User: What is the starting design, and how does it sit on its target?

Target: MKPDYVVIGLRLKEARNQVKITQQELAAFAGVSVSYVKNTERGGKPSLEYLLSVAEKCNKTIDWLLNRVHSDNKSQTQEVEAIFDPDLKQMVDVLKKLMESDNQHLRGWTIIQFQNAFKEHYTATDD

Antibody Fv: VH: EVQLVQSGAEVKKPGESLKISCRGSGYSSAEYYIGWVRQMPGKGLEWMGIIHIVFSVIRYSPSFQGQVTISADKSINTAYLQWSSLKASDTAMYYCARLKPSDGGPYKWFDYWGQGTLVTVSS VL: DIQMTQSPSSLSASVGDRVTITCRASQSISSYLNWYQQKPGKTPKLLIYAASTLQSGVPSRFSGSGSGTDFTLTISSLQPEDFATYYCQQASFSSPFSFGQGTKVEIK

Modelled complex:
């Protein structure tokens, strides 16, 4: 499968924007020209070294930058990627922390509180 | 029109500090790095490190990491090379040079050089 | 680290001679090799970047070739002003710059 450099370019731009740096600042960090950064964001082919620099500077994985999430991919990353609502993300993060606790009483208490609070919406499957 | 002007020659004793300068003009400092290159008497060229003056991105050669400090003042487009305690073995010519990144790939070259600063360290 | 080895260390040649200087990298550097000229008592000057591209203002008698590990600088017809030391320099990502030890060209 050939890489879609237009999609990769959009992700490079998004990654840069999320950390709120200019093309000039990214170019300076990555050791490339501003023209190189502009070209990659418009569908030019990025080098591996450049992708590693962007991943480091922008706190992204190479897989995310390359759009390596395929339509048939059922990975744990896809489950997390679907959370755009910051309030929902915070709720999930708190529940994950409580459910991952070594304290079985805390884990059990969490389940009971969630079930009680959302009784009419809760389907009790623990798979 | 591109110019890199270095500070004048220095005669120093071991243990003294020193800060030499390289002022660039005639180009946009946001598009280039300044590199420092050492040439010991009768020897070849050794890169020491590079700096992006505008964004303060600094990279050192492993041989010079911890031996010198590279810094800049972007308001006057000037890079600096600094020793806290000079050694006789620091006697050399020190060049600054403008480092141009490629538009088409991840490589770079020194396209303009300063006149050099001779540093002599003798007991 | 990438080591750059130049051959020969020095040479003597007459005006009009074809001069060839080689540079070998310890591992592949693609075409990321530059050539510099330093005349006695003068600052270095860029001649060739990206293995074969002449810098603006460099005479056409200078040419560069090679890729991978083996690179050549050629002066097709040596001139008196070409008396200098020539340096290759790699610009690969693992180490921004390693210079060769230099080749001194003397004119008889």
């Amino acid at each position: 499968m050939k890489p879609d450099y237009v999609v990769i370019g959009l992700r490079l731009k998004e990654a840069r924007n999320q950390v709120k740096i200019t093309q000039q600042e990214l170019a300076a960090f990555a050791g490339v020209s501003v023209s190189y950064v502009k070209n990659t964001e418009r569908g030019g082919k990025p080098s591996l070294e450049y992708l590693l620099s962007v991943a480091e500077k922008c706190n992204k994985t190479i897989d995310w930058l390359l759009n390596r999430v395929h339509s048939d991919n059922k990975s744990q990353t896809q489950e997390v990627e679907a959370i755009f609502d910051p309030d929902l993300k915070q709720m999930v993060d708190v529940l994950k922390k409580l459910m991952e606790s070594d304290n079985q009483h805390l884990r059990g208490w969490t389940i009971i509180q969630f079930q009680n609070a959302f009784k009419e919406h809760y389907t009790a499957t623990d798979d | 029109e591109v110019q890199l002007v270095q500070s004048g020659a220095e005669v120093k004793k071991p243990g003294e500090s020193l800060k030499i300068s390289c002022r660039g003009s005639g180009y946009s400092s946001a598009e280039y790095y300044i590199g420092w290159v050492r040439q010991m008497p009768g020897k070849g060229l050794e890169w020491m490190g590079i700096i992006h003056i505008v964004f303060s991105v600094i990279r050192y050669s492993p041989s010079f990491q911890g031996q010198v400090t590279i810094s800049a003042d972007k308001s006057i487009n000037t890079a600096y090379l600094q020793w806290s305690s000079l050694k006789a073995s620091d006697t050399a010519m020190y060049y600054c040079a403008r480092l141009k990144p490629s538009d088409g790939g991840p490589y770079k070259w020194f396209d303009y050089w300063g006149q050099g600063t001779l540093v002599t360290v003798s007991s | 680290d990438i080591q750059m080895t130049q051959s020969p260390s020095s040479l003597s040649a007459s005006v009009g001679d074809r001069v060839t200087i080689t540079c070998r990298a310890s591992q592949s550097i693609s075409s990321y090799l530059n050539w510099y000229q330093q005349k006695p008592g003068k600052t270095p000057k860029l001649l060739i970047y990206a293995a074969s591209t002449l810098q603006s203002g460099v005479p056409s008698r200078f040419s560069g070739s090679g890729s991978g590990t083996d690179f050549t600088l050629t002066i097709s017809s040596l001139q008196p002003e070409d008396f200098a030391t020539y340096y290759c320099q790699q610009a690969s990502f693992s180490s921004p710059f390693s210079f060769g030890q230099g080749t001194k060209v003397e004119i008889k």

Expert: The target is a helix-turn-helix domain protein from Selenomonadales. Every structure and binding outcome here is computed, not measured. Numbering runs sequentially along each chain, and antibody residues are marked heavy or light.

Heavy Ala30, Tyr33, His52, Phe55 and Val57 cover the target helix from Gln24 to Phe29, with heavy Tyr33 and Arg59 hydrogen bonding to target backbone. In CDR-H3, heavy Pro101 lies against the following target loop, where heavy Ser102 and Asp103 hydrogen bond to target Ser33. Light Phe93 rests on target Glu49.

User: What happens with heavy Phe55 to Ile and Ser102 to Gly?

Expert: This variant is predicted to bind much more weakly, and its placement is uncertain. The heavy Phe55 ring spans target Gln24, Glu25 and Ala28, which isoleucine may cover poorly. Glycine could also loosen the loop at target Ser33.

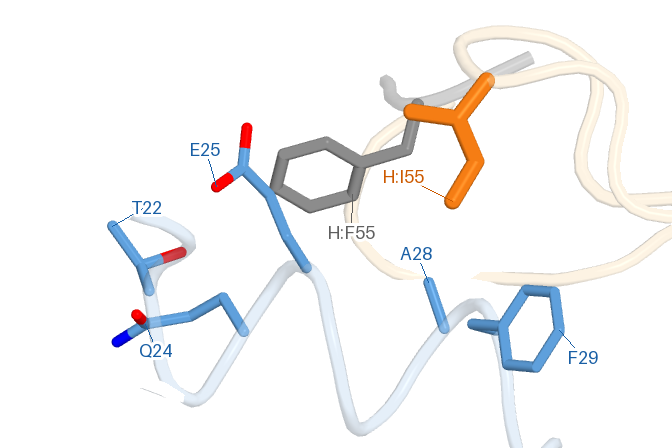
Heavy Phe55 to Ile near target Gln24, Glu25 and Ala28, with the old side chain gray, the new one orange and target residues blue. Only one of the repeated predictions is pictured each time, with dashes for its possible hydrogen bonds; the text counts only contacts that most of the models share.

User: And heavy Phe55 to Arg, Pro101 to Arg, Asp103 to Gly and Pro106 to Asn?

Expert: Predicted binding is far weaker, with no reliable docking arrangement. The mutations remove the ring on the target helix, the proline against target Val32 and a side chain bonding to target Ser33. Any could matter.

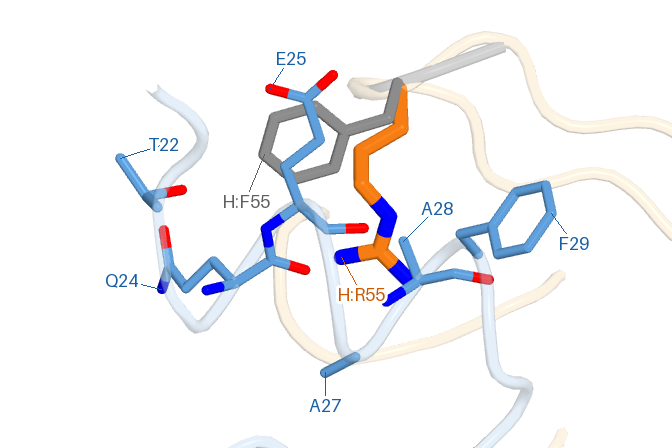
Heavy Phe55 to Arg near target Gln24, Glu25 and Ala28, overlaid on the earlier design's pose.

User: What about heavy Val57 to Arg, Gly105 to Leu and Pro106 to Gly, with light Phe93 to His?

Expert: The variant is expected to bind much more weakly. Its position is unresolved, but arginine plausibly suits the nonpolar patch at target Ala28 and Phe29 less well than valine. The starting design remains the incumbent.

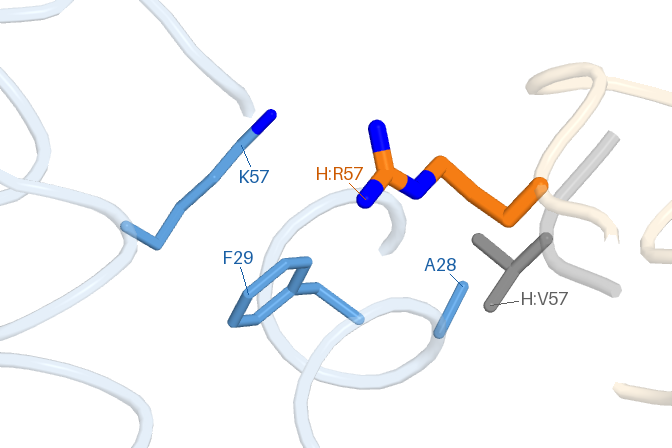
Heavy Val57 to Arg beside target Ala28, Phe29 and Lys57.

User: How do heavy Glu31 to Asp and Gly104 to Ser fare?

Expert: They are predicted to tighten binding, and this variant becomes the incumbent. Heavy Glu31 has no lasting target contact, whereas Asp31 hydrogen bonds to target Gln24, perhaps because the shorter chain positions its carboxylate better. Heavy Ser104 only grazes target Tyr36, as glycine does, while light Ser94 gains contact with target Glu49.

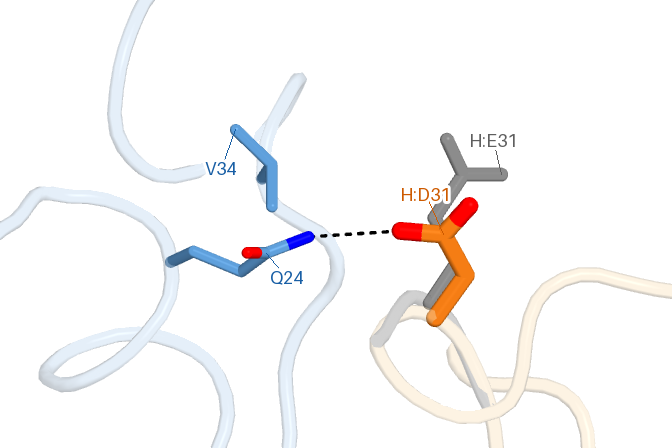
Heavy Glu31 to Asp near target Gln24 and Val34.

User: What of heavy Phe55 to Tyr and Pro106 to Ile, with light Phe93 to Tyr and Ser94 to His?

Expert: The prediction is weaker binding. Heavy Tyr55 keeps the helix contacts, but heavy position 106 slips from target Ser47 and light position 94 from target Glu49. Light Phe93, which lies on target Ala30 and Gly31 in the incumbent, meets target Glu49 instead as tyrosine. Its hydroxyl may prefer that polar setting.

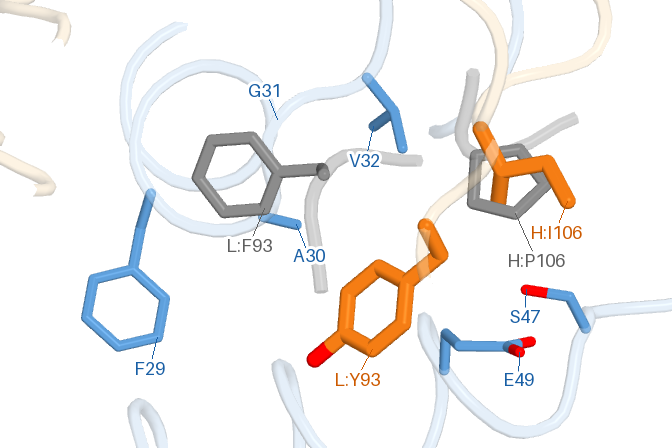
Light Phe93 to Tyr and heavy Pro106 to Ile near target Ala30, Gly31, Ser47 and Glu49.

User: And heavy Arg59 to Lys with Asp103 to Pro?

Expert: This pair is predicted to bind far more weakly. Lysine keeps the charge but loses the hydrogen bond to target Phe29's backbone, possibly for lack of reach. Proline cannot reproduce aspartate's side-chain bond to target Ser33 and only brushes target Ser35.

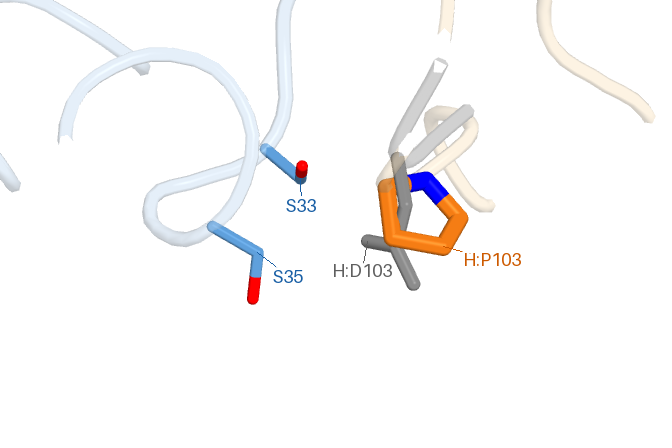
Heavy Asp103 to Pro beside target Ser33 and Ser35.

User: What if heavy Phe55 to Tyr comes with heavy Arg59 to Phe?

Expert: Binding is predicted to weaken. Tyrosine again preserves the helix contacts, while heavy Phe59 has no side-chain donor for target Phe29's backbone. That lost bond is the likelier cause, though neither mutation is tested alone.

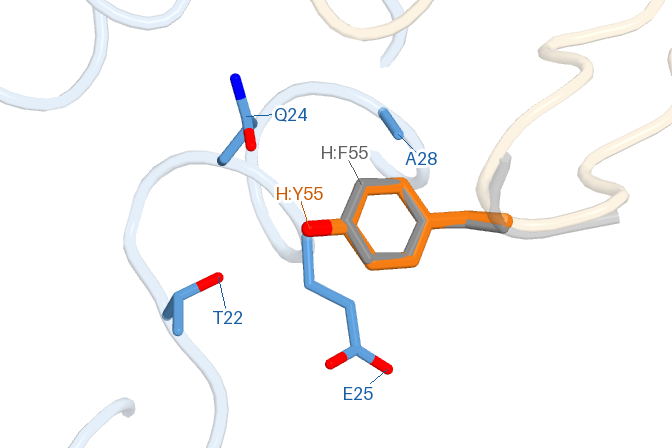
Heavy Phe55 to Tyr near target Gln24, Glu25 and Ala28.

User: How about heavy Tyr33 to His, Val57 to Met, Tyr107 to Phe and Phe110 to Leu?

Expert: This variant is predicted to bind more tightly and takes over as incumbent. Heavy His33 keeps only target Ala28 among tyrosine's partners, and flexible Met57 covers target Ala28 and Phe29 as valine does. Heavy Phe107 skims target Gly31, and Leu110 stays off the target.

CDR-H3 seems to settle differently: heavy Ser102 gains a backbone-to-backbone bond with target Ser33, heavy Pro106 trades target Ser47 for Val32, and heavy Lys108 meets target Gly31. This may outweigh losing heavy Arg59's bond and heavy Asp103's contact with target Ser35.

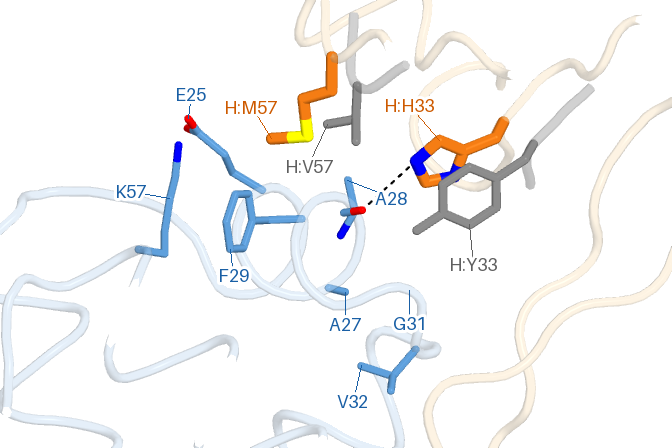
Heavy Tyr33 to His and Val57 to Met around target Ala27, Ala28, Phe29 and Gly31.

User: What do heavy Lys108 to Gly and light Ser92 to Leu do?

Expert: Tighter binding is predicted, so both are carried forward. The contacts do not explain it: heavy position 108 leaves target Gly31, and light position 92 has no persistent contact before or after. An indirect effect on loop shape is possible.

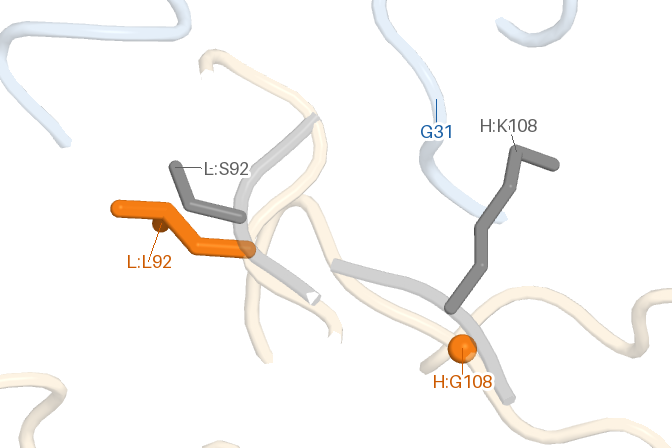
Heavy Lys108 to Gly and light Ser92 to Leu, shown with target Gly31.

User: And heavy Asp31 to Gln, Phe55 to Leu, Ser104 to Phe and Phe107 to Tyr?

Expert: Together they are predicted to bind much more weakly. Heavy Gln31 loses the bond to target Gln24, though heavy Ala30's backbone gains one. Heavy Leu55 reaches only target Glu25, suggesting that a ring covers this helix better. Heavy position 104 still just grazes target Tyr36, and position 107 keeps the incumbent's backbone bond to target Gly31.

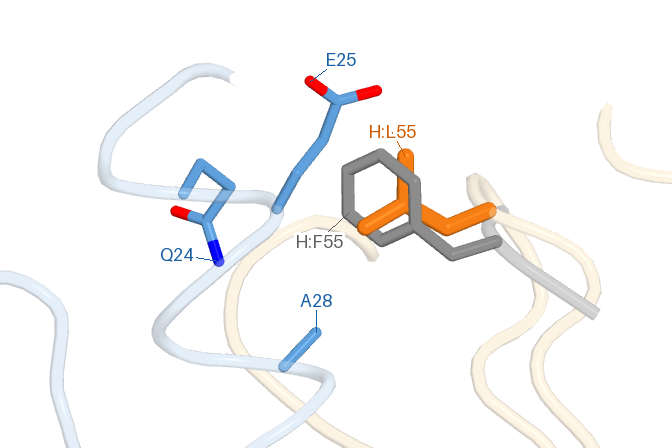
Heavy Phe55 to Leu beside target Gln24, Glu25 and Ala28.

User: What about heavy Asp103 to Gly and Pro106 to Val?

Expert: Predicted binding falls sharply. Valine adds target Tyr50 to proline's contacts with target Val32 and Glu49. But heavy positions 102 and 103 lose their bonds to target Ser33, and heavy Phe107 its bond to target Gly31. A floppier loop may be responsible.

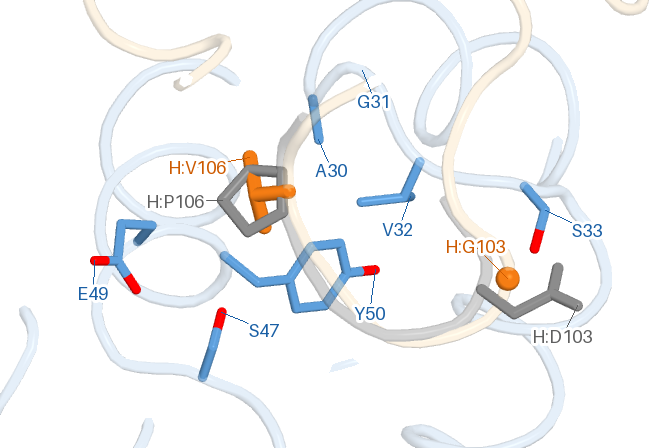
Heavy Pro106 to Val and Asp103 to Gly near target Val32, Ser33, Glu49 and Tyr50, with the old binder overlaid on the new pose.

User: And heavy Ala30 to Thr, Met57 to Val and Pro106 to Ser, with light Pro96 to Tyr?

Expert: The variant is expected to bind far more weakly. The antibody shifts, heavy Val57 misses target Ala28, and heavy Ser106 has little hold on target Val32. The bonds from heavy Asp31 and Phe107 vanish, as does light Phe93's contact with target Gly31. Replacing both prolines may reshape their loops.

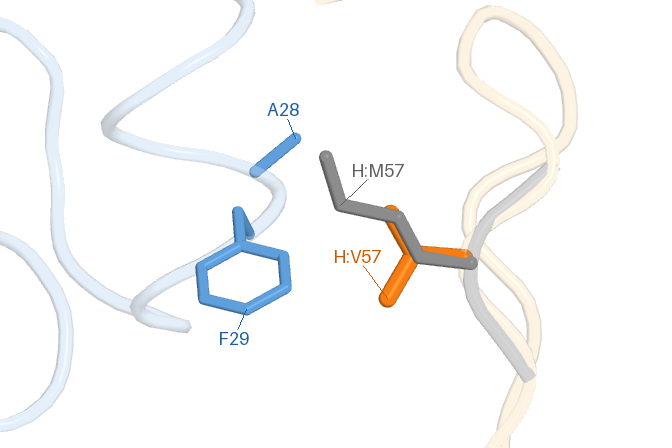
Heavy Met57 to Val beside target Ala28 and Phe29, with the old binder overlaid on the new pose.

User: How do heavy Gly105 to Asp and Pro106 to Leu compare?

Expert: They are predicted to weaken binding greatly. Heavy Asp105 stays marginal, like glycine. Leucine extends to target Ala30 and Tyr50, yet heavy Phe107 loses its backbone bond to target Gly31. Loop geometry seems to count for more than added contact.

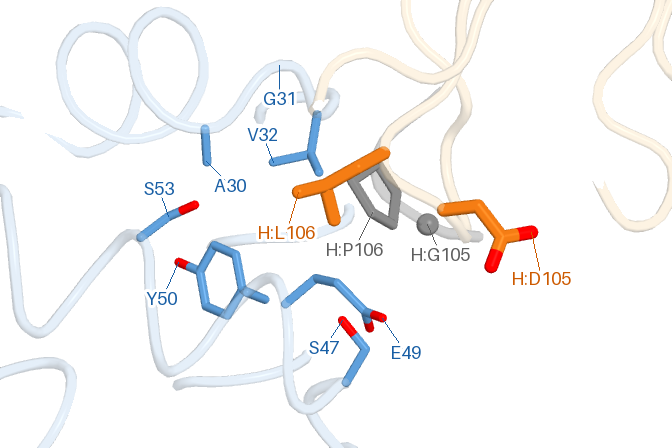
Heavy Pro106 to Leu and Gly105 to Asp near target Ala30, Val32, Glu49 and Tyr50.

User: What of heavy Ala30 to Asp and Met57 to Ile, with light Ser31 to Phe and Leu92 to Phe?

Expert: This one is predicted to bind more weakly. Both heavy positions keep their partners, light Phe31 stays clear, and light Phe92 gains target Glu49. Heavy Ser102 loses a hydrogen bond to target Ser33, which may contribute.

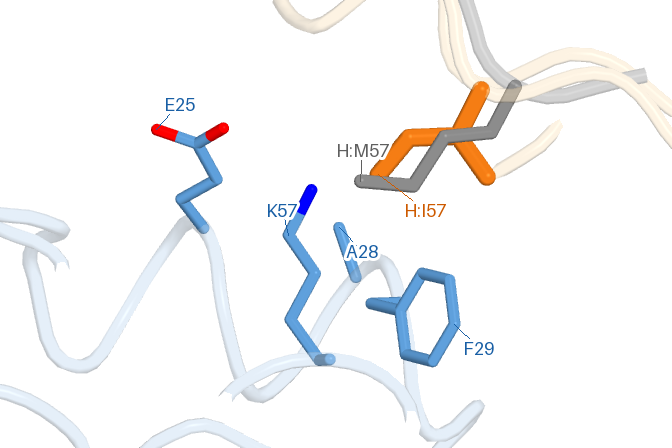
Heavy Met57 to Ile near target Ala28 and Phe29.

User: And heavy His52 to Met, Ser102 to His and Pro106 to Leu, with light Phe93 to Val?

Expert: Much weaker binding is predicted, without a trustworthy placement. The replaced residues meet target Ala28, Ser33, Val32 and Gly31 respectively, so several supports may be disturbed at once.

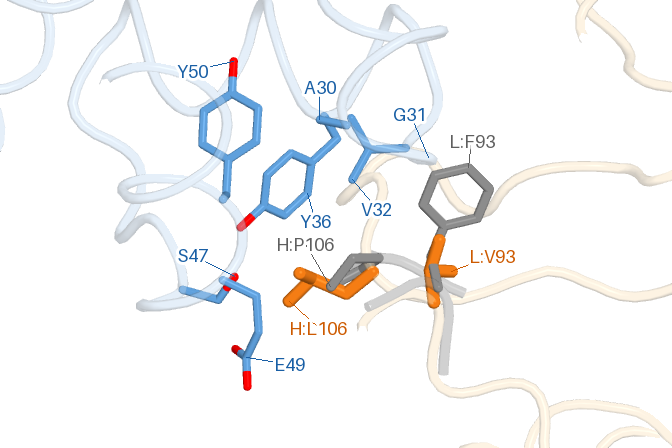
Light Phe93 to Val and heavy Pro106 to Leu near target Ala30, Gly31, Val32 and Glu49, overlaid on the earlier design's pose.

User: Which design comes out best?

Expert: The incumbent, which has a confidently modelled interface and is predicted to bind much more tightly than the start. It carries heavy Asp31, His33, Met57, Ser104, Phe107, Gly108 and Leu110, plus light Leu92.

Final design: VH: EVQLVQSGAEVKKPGESLKISCRGSGYSSADYHIGWVRQMPGKGLEWMGIIHIVFSMIRYSPSFQGQVTISADKSINTAYLQWSSLKASDTAMYYCARLKPSDSGPFGWLDYWGQGTLVTVSS VL: DIQMTQSPSSLSASVGDRVTITCRASQSISSYLNWYQQKPGKTPKLLIYAASTLQSGVPSRFSGSGSGTDFTLTISSLQPEDFATYYCQQALFSSPFSFGQGTKVEIK

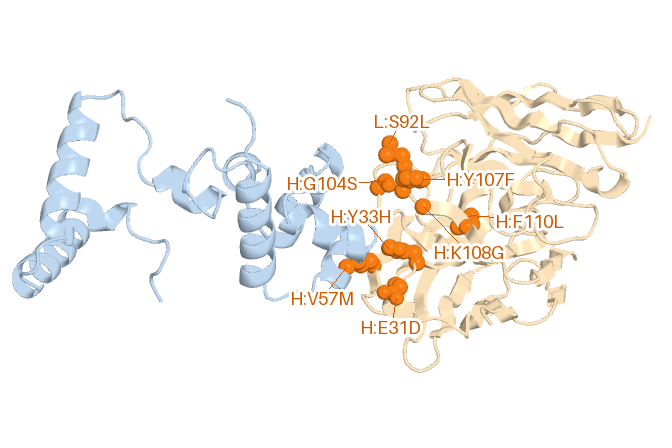
The final complex, with the target pale blue, the antibody pale orange and side chains that differ from the start as orange spheres.

User: What does this target want from a binder?

Expert: Mutations always come in groups here, so individual preferences are inferences. On the target helix, the predictions favor a ring at heavy 55, histidines at heavy 33 and 52 against target Ala28, and nonpolar methionine at heavy 57. They also favor a short hydrogen-bond acceptor at heavy 31 for target Gln24, and arginine at heavy 59, whose bond to target Phe29's backbone is present again in the final design.

The target loop appears to want a precisely shaped CDR-H3: prolines at heavy 101 and 106 against target Val32, heavy Ser102 and Asp103 bonding to target Ser33, and heavy Phe107's backbone meeting target Gly31. Light Phe93 covers target Ala30 and Gly31 alongside.

The predictions argue against losing the heavy 55 ring, removing polar partners for target Ser33, or replacing heavy Pro106, even with a side chain that touches more of the target.